Engineer: The target is a DUF4382 domain-containing protein from a Myxococcales bacterium.

Target sequence: MFAGALALALAPGCDGGDGDDGTSTSATGAPENPDPHVRFSGPVDLLDLCGVIGATNVYVRAERVGCIGSPPAPCTLPSMPTPIVGETAGCPSAATAKRMTVDVEAPGKYQVAAVTITESGTQELCYGVAGESVVEVSAAAIEAREEIAAEPLVGPCPEP

Starting minibinder sequence: SPFSDRELRRRLKRVKDLLMDAYVRGEMTLAGARAKLERFLEVHDVPWLQPVVEAHMREIAASR

Backbone model:
Amino acid sequence: MFAGALALALAPGCDGGDGDDGTSTSATGAPENPDPHVRFSGPVDLLDLCGVIGATNVYVRAERVGCIGSPPAPCTLPSMPTPIVGETAGCPSAATAKRMTVDVEAPGKYQVAAVTITESGTQELCYGVAGESVVEVSAAAIEAREEIAAEPLVGPCPEP
Amino acid sequence: SPFSDRELRRRLKRVKDLLMDAYVRGEMTLAGARAKLERFLEVHDVPWLQPVVEAHMREIAASR
Repeated sequence: MFAGALALALAPGCDGGDGDDGTSTSATGAPENPDPHVRFSGPVDLLDLCGVIGATNVYVRAERVGCIGSPPAPCTLPSMPTPIVGETAGCPSAATAKRMTVDVEAPGKYQVAAVTITESGTQELCYGVAGESVVEVSAAAIEAREEIAAEPLVGPCPEP
Repeated sequence: SPFSDRELRRRLKRVKDLLMDAYVRGEMTLAGARAKLERFLEVHDVPWLQPVVEAHMREIAASR
């Protein structure tokens, strides 16, 4: 009989008496990335996706769907773009919700989604800024290491 | 609950939209979708949102 293995997954309190990661870790807990980048972040409702939808895993991803700054440099998108995979969470999760991130390192127009993997297939939940799913990332934003907070939209990302 | 009623309704609607997309693609049944929406009510202890689940189910059923 397997019982309670997941409940053993945390050693929460023994070291928690200090500031818990109280040394100079990122305030969000997100991985450090020393390279020039833009970081998208958005709330992921892990209780809903893991506990209600029944996902086994959830990750965030960015997909470059357009170019910017084309003149004078040409910009082409590959016919089969490879998504940029960011943070991943397994299910079940101890956290009910988590801000999850994905970093992009090239200028462009991006769509960001949380991707759920279930026994029946994969689903996307699109994220956007001010209701827009396509988010422009300039070279200046990358150099400045800007962070962009995105919010869930409705359904998968629309076609660009 | 740490979430307001407004926020829970918003989250429930997002769950409904995921289920409706799966239903339209033939990857979810109406019974399965209802079970998951009712699971939401159980997980969040919000049984008074059952009328919202019924409205969402009518929308899902009409999407085909």

Analyst: Every structure and change in binding discussed here is computed, not measured.

Engineer: The first mutant has R11F and D21E. Binder R11 forms salt bridges with target D45 and D48, and binder D21 rests against target P156. Is it predicted to bind more tightly than the parent, our best design so far?

Analyst: No; predicted binding is far weaker, with no reliable pose. Phenylalanine cannot pair with the aspartates, which is the likelier cause. The parent stays.

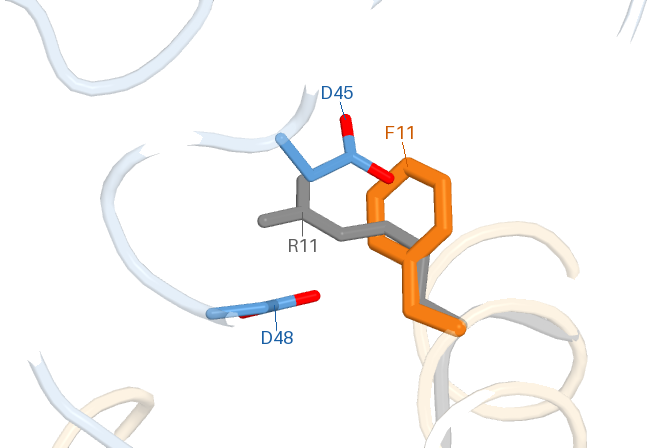
R11F near target D45 and D48, overlaid on the parent's pose, with the old side chain gray, the new one orange and target residues blue. Dashes in these pictures mark polar contacts in a single prediction; the text counts only contacts that most of the models share.

Engineer: Take A22L and R25L. A22 grazes target Q123, and R25 grazes T122 and Q123. Which way does predicted binding move?

Analyst: Downward, so we keep the parent. L22 packs against Q123, but L25 makes no lasting contact and binder D17 leaves target V154. Leucines may suit this polar patch poorly.

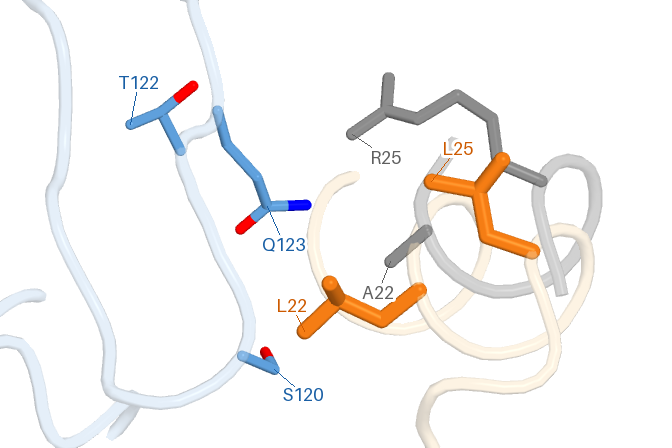
A22L and R25L with target S120, T122 and Q123.

Engineer: With R11M and R39P, is tighter binding expected? R11 pairs with the aspartates, while R39 hydrogen-bonds to target G51's backbone and lies against V52.

Analyst: No, much weaker, and the pose is uncertain. Methionine lacks the charge and proline probably disrupts the second helix; either could be enough. Both are dropped.

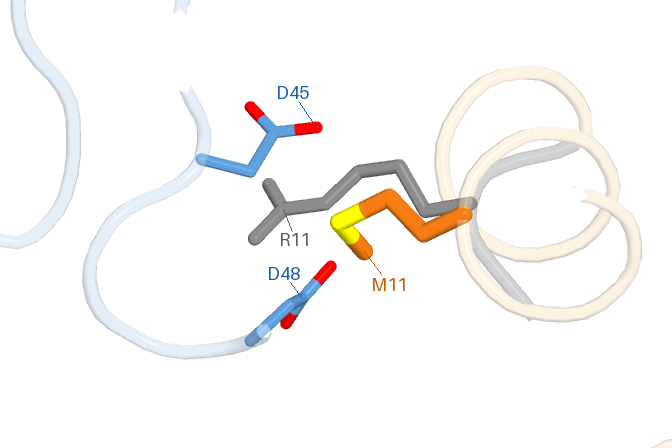
R11M overlaid on the parent's pose, by target D45 and D48.

Engineer: Do K13H and K36L tighten predicted binding? K13 brushes target V154, and K36 lies against target I53, hydrogen-bonding to its backbone.

Analyst: No; it weakens, and no dependable pose emerges. Leucine cannot donate that side-chain hydrogen bond, and both edits remove positive charge, which may matter against an acidic target. The parent stands.

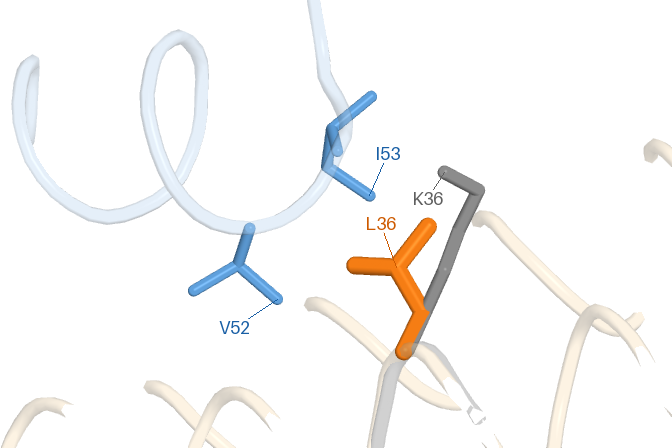
K36L overlaid on the parent's pose, by target V52 and I53.

Engineer: For E7R with E27Q, what is the direction? E7 has no stable target contact, and E27, in a loop, just reaches target S120.

Analyst: Sharply upward in the prediction, and this becomes the parent. R7 still makes no stable contact, and Q27 only skims S120 and T122, so contacts don't explain it. Removing acidic side chains may ease repulsion from the target.

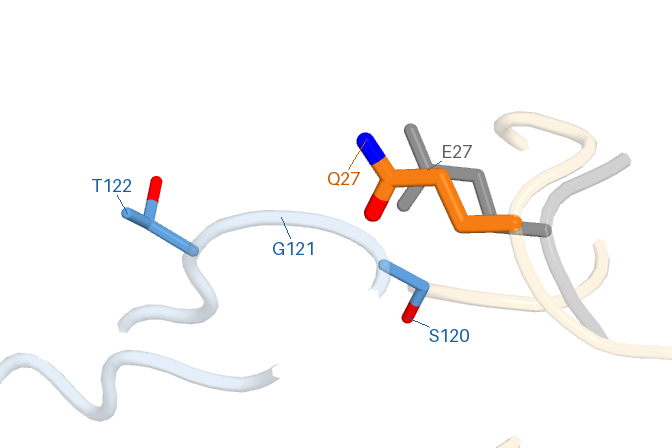
E27Q with target S120, G121 and T122.

Engineer: Is a mutant with A22Q, V43I and D45R expected to bind more tightly? A22 grazes target Q123, V43 sits against target L47 and V52, and the binder's own D45 has no lasting contact.

Analyst: Yes, more tightly, and all three carry forward. Q22 packs against Q123 and hydrogen-bonds to it, I43 keeps L47, and R45 stays unengaged. Binder D21 also bonds to Q123, while K36 shifts its backbone bond from I53 to V52. The polar pairing and added positive charge could both help.

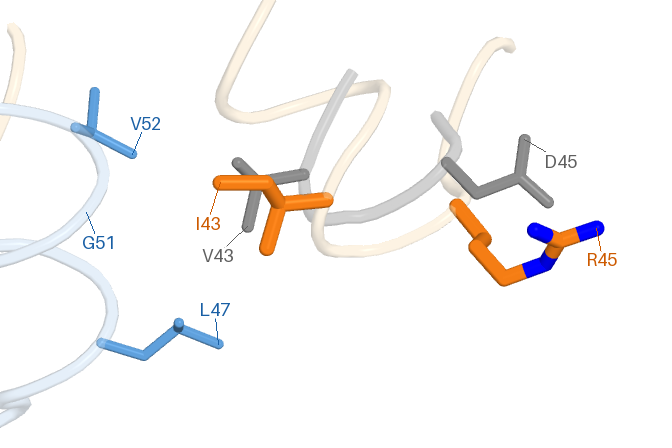
V43I and D45R with target L47, G51 and V52.

Engineer: Do R25T and R39W strengthen predicted binding? In this parent, R25 lightly touches target T122, and R39 target G51.

Analyst: No; binding is weaker, so the parent remains. T25 loses contact, while W39 lies against target M1, D48, V52 and I53 in an altered pose. The bulky ring may displace the binder, and giving up arginines may also cost something.

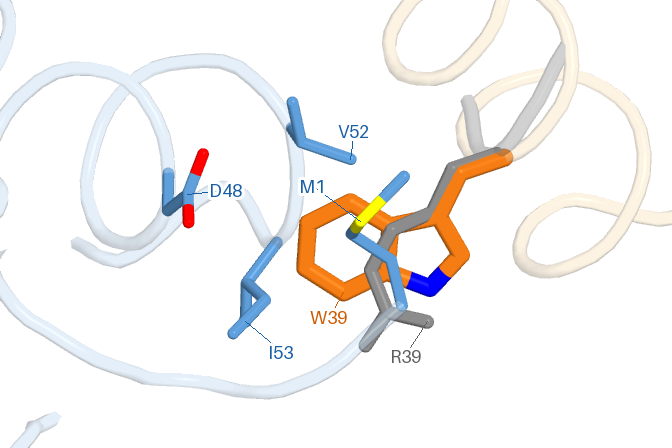
R39W with target M1, D48, V52 and I53, the parent overlaid on the new pose.

Engineer: Consider L18K and Q27E. L18 nestles against target I53 and Q123, with a backbone hydrogen bond involving Q123, and Q27 skims S120. Which way does the prediction go?

Analyst: Steeply downward, without a trustworthy pose. Lysine probably puts a charge where nonpolar packing is needed, and E27 restores an acid. Neither is kept.

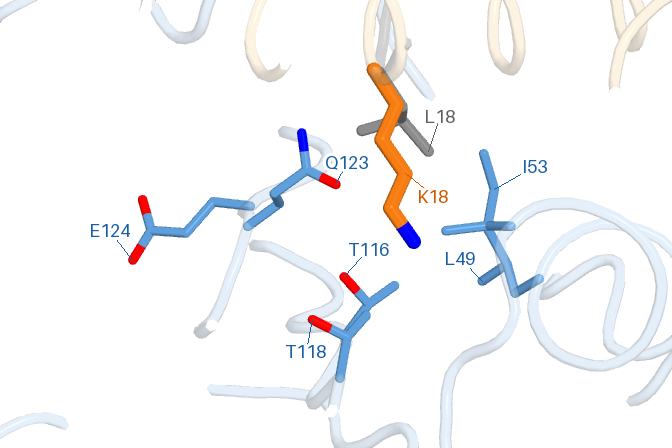
L18K overlaid on the parent's pose, among target L49, I53, Q123 and E124.

Engineer: Would M20I, Q27E and I43V be expected to bind more tightly? M20 has no steady contact, Q27 skims target S120, and I43 rests on target L47.

Analyst: No, far less tightly, and we discard them. I20 stays unengaged, E27 packs against S120 and V43 keeps L47. Binder R25 and K36 gain backbone bonds to T122 and I53, while V15 leaves target D48. That hardly explains the drop; the returning negative charge is one suspect.

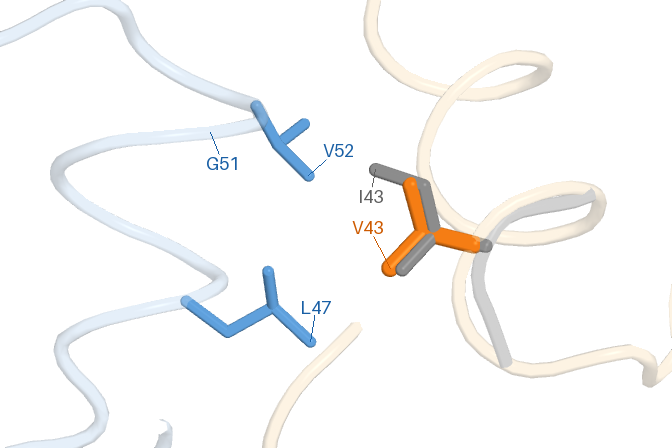
I43V with target L47, G51 and V52.

Engineer: Do R7E and Q22A give tighter predicted binding? R7 has no stable contact, and Q22 packs against and bonds to target Q123.

Analyst: No; binding is much weaker, so the parent holds. E7 is also unengaged, and A22 only grazes Q123. Binder I43 gains G51, but K36 loses its V52 bond and H44 leaves L47. The lost hydrogen bonds and the charge reversal may both contribute.

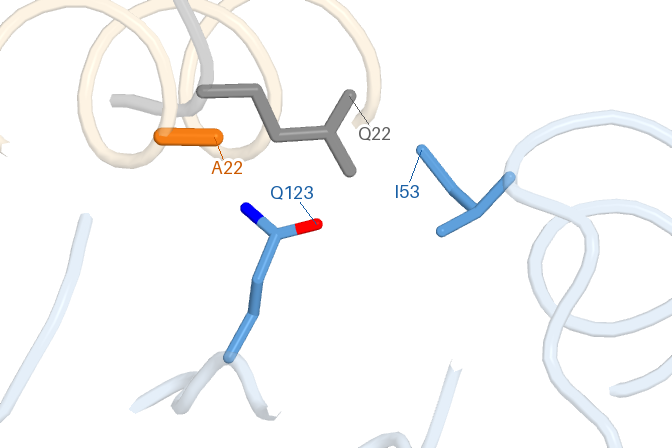
Q22A with target I53 and Q123.

Engineer: What is the predicted direction for D17R and L37F? D17 hydrogen-bonds to target G155's backbone, and L37 makes no lasting target contact.

Analyst: Upward: binding improves, giving a new parent. R17 lies against P156, and binder R14 gains L153 and V154, though V15 leaves D48. F37 stays off the target. Arginine's reach and charge may help, but so might F37 acting within the binder.

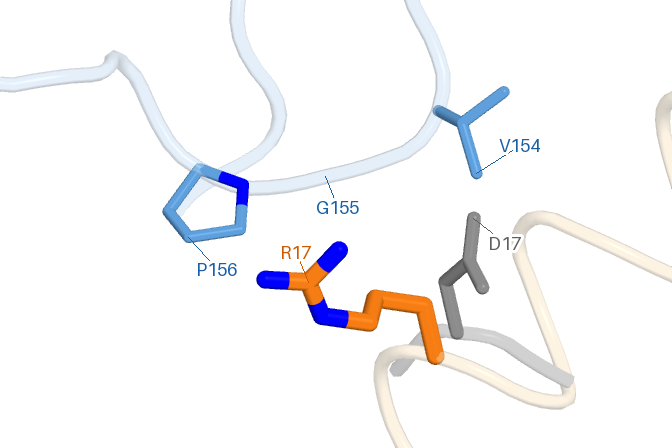
D17R with target V154, G155 and P156.

Engineer: Are K13L and D21E predicted to bind more tightly? K13 now packs against target V154, and D21 hydrogen-bonds to target Q123.

Analyst: No, about as tightly, and the parent stays. L13 and E21 preserve those contacts, and binder R14 adds a bond to P152's backbone. Leucine apparently substitutes for lysine's hydrocarbon stem, and either acid reaches Q123.

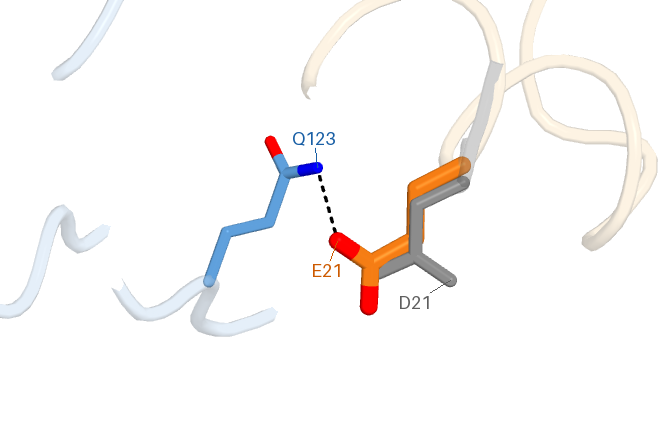
D21E with target Q123.

Engineer: Take R11Y, Q27W and H44V. R11 pairs with target D45 and D48, Q27 now sits against S120 and bonds to its backbone, and H44 bonds to D48. Is predicted binding tighter?

Analyst: No; it is far weaker, with no settled pose. Each edit replaces a polar partner, and D48 is probably hit especially hard. All are dropped.

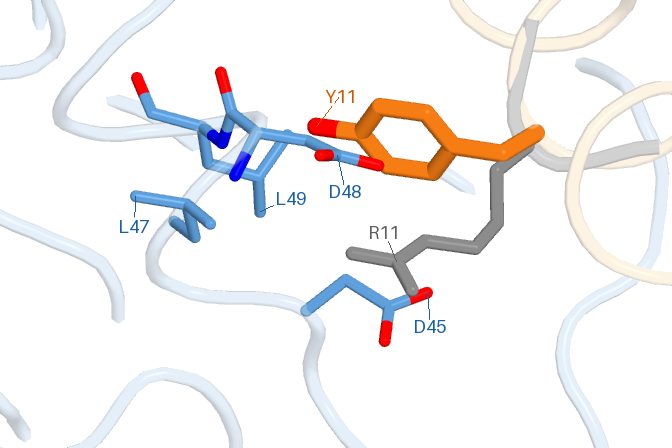
R11Y overlaid on the parent's pose, by target D45, L47, D48 and L49.

Engineer: For P2R and A55R, where neither original residue steadily touches the target, which way does binding go?

Analyst: No real change is predicted, so we retain the parent. Neither arginine engages, although binder R17 gains V154. Extra positive charge apparently doesn't help everywhere.

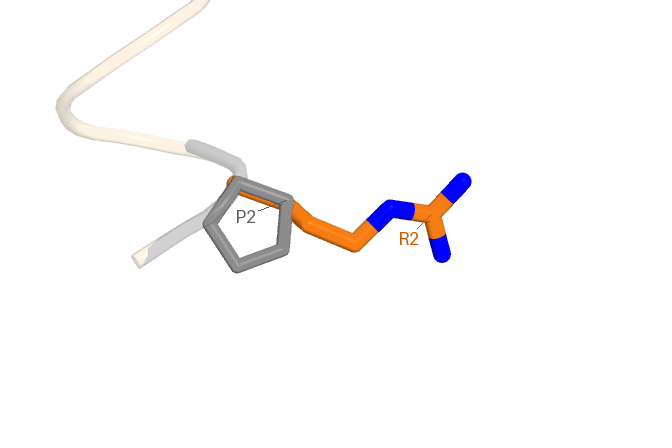
P2R, with no target residue near enough to draw.

Engineer: Should R10K, Q22E and F40L bind more tightly? R10 brushes target P152 and L153, Q22 bonds to Q123, and F40 covers target D48 and V52.

Analyst: No, far less tightly in the prediction, and the pose is unreliable. Glutamate adds negative charge and loses the amide donor, while leucine may underfill the ring's space. The causes can't be separated, and the parent stays.

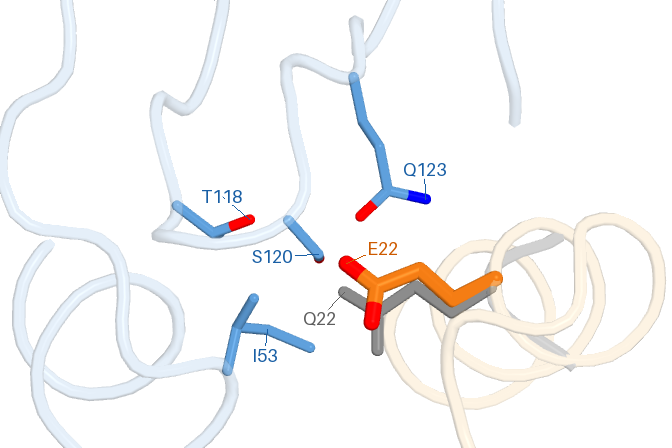
Q22E overlaid on the parent's pose, by target I53, T118, S120 and Q123.

Engineer: Do R11Y, D21E and R39H tighten predicted binding? R11 pairs with the target aspartates, D21 bonds to Q123, and R39 grazes G51 and V52.

Analyst: No; it is much weaker, with no credible pose, so none is kept. D21E was tolerated alongside K13L, which points toward the lost arginines, especially R11.

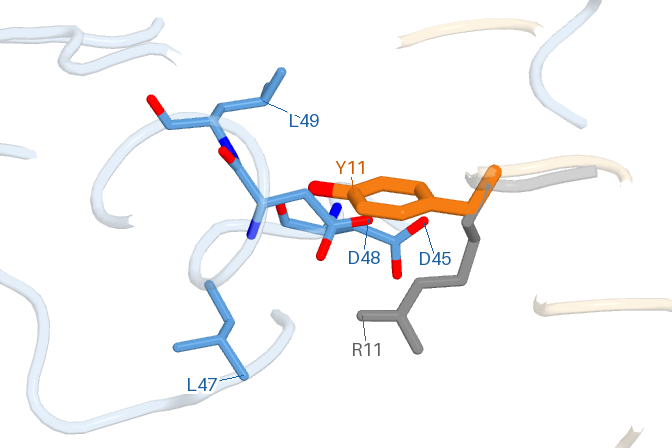
R11Y overlaid on the parent's pose, near target D45, L47, D48 and L49.

Engineer: What direction is predicted for R11Y, R17A and Q27L? The original residues engage target D45 and D48, P156, and S120, respectively.

Analyst: Strongly downward, with an uncertain pose, leaving the parent in place. Every mutant lacking R11 has fared this way, which suggests its salt bridges anchor the binder, though it never changed alone.

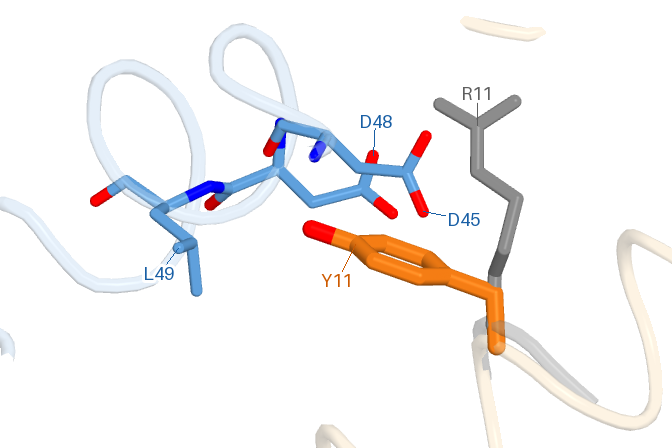
R11Y overlaid on the parent's pose, by target D45, D48 and L49.

Engineer: Is D21E with V46L expected to bind more tightly? D21 bonds to target Q123, and V46, in a loop, has no stable contact.

Analyst: No, just as tightly, so the parent continues. E21 keeps the bond and L46 stays unengaged. Position 21 seems to have room for the longer side chain.

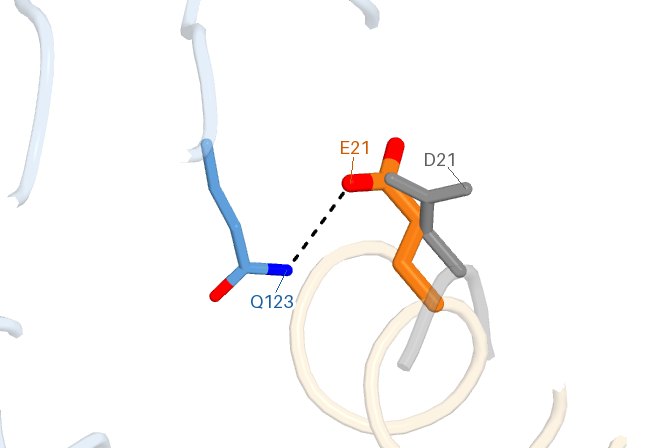
D21E beside target Q123.

Engineer: Do K13R, D21Q and K36R tighten predicted binding? K13 lies against target V154, D21 bonds to Q123, and K36 bonds to V52's backbone.

Analyst: No, it is essentially unchanged, and the parent stays. R13 and Q21 keep those contacts; R36 packs against V52 and bonds to the backbones of V52 and I53. Binder R14 gains backbone bonds to P152 and L153 but loses its salt bridge to target D45, so gains and losses may cancel.

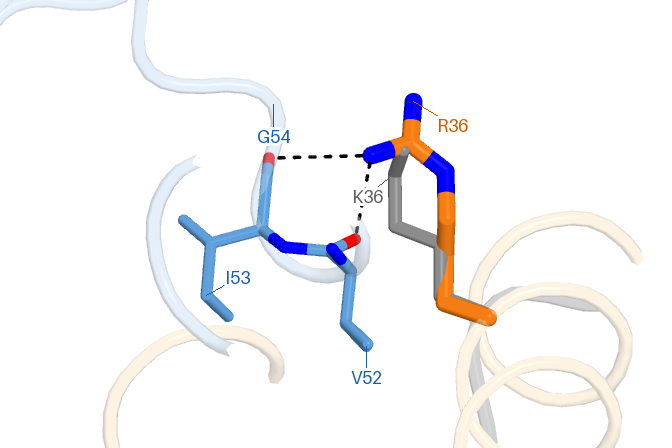
K36R with target V52, I53 and G54.

Engineer: Which design is best overall?

Analyst: The one carrying E7R, D17R, A22Q, E27Q, L37F, V43I and D45R. It has a confidently modelled interface and is predicted to bind far better than the start.

Its sequence is: SPFSDRRLRRRLKRVKRLLMDQYVRGQMTLAGARAKFERFLEIHRVPWLQPVVEAHMREIAASR

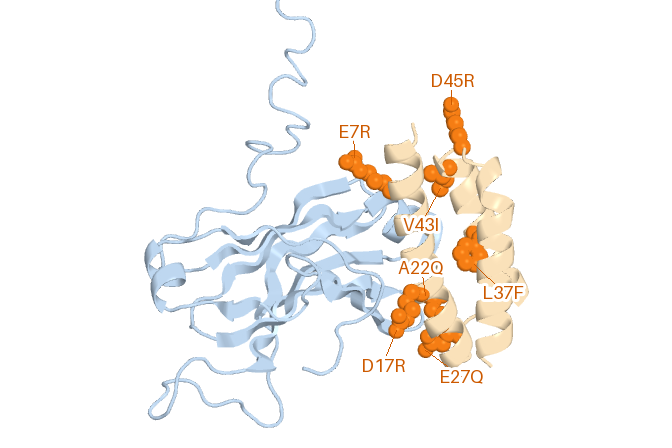
The final complex, with the target pale blue, the binder pale orange and side chains that differ from the start as orange spheres.

Engineer: What does this target want from a binder?

Analyst: The predictions favor arginines at binder positions 11 and 14 facing the target's acidic D45/D48 patch, with H44 bonding to D48. Nonpolar L18, L19, F40 and I43 cover target L47, V52 and I53. Long side chains at 13, 14 and 17 lie along target P152 to P156. Glutamines at 22 and 27 bond to Q123 and S120, while R25 and a basic residue at 36 reach the target's backbone. Position 21 accepts aspartate, glutamate or glutamine.

They disfavor replacing R11, charging position 18, putting proline or tryptophan at 39, and placing acids at 7, 22 or 27. Less negative charge generally accompanies better predicted binding, though arginines at 2 and 55 add nothing. Since the edits always came in groups, each single-position preference remains an inference.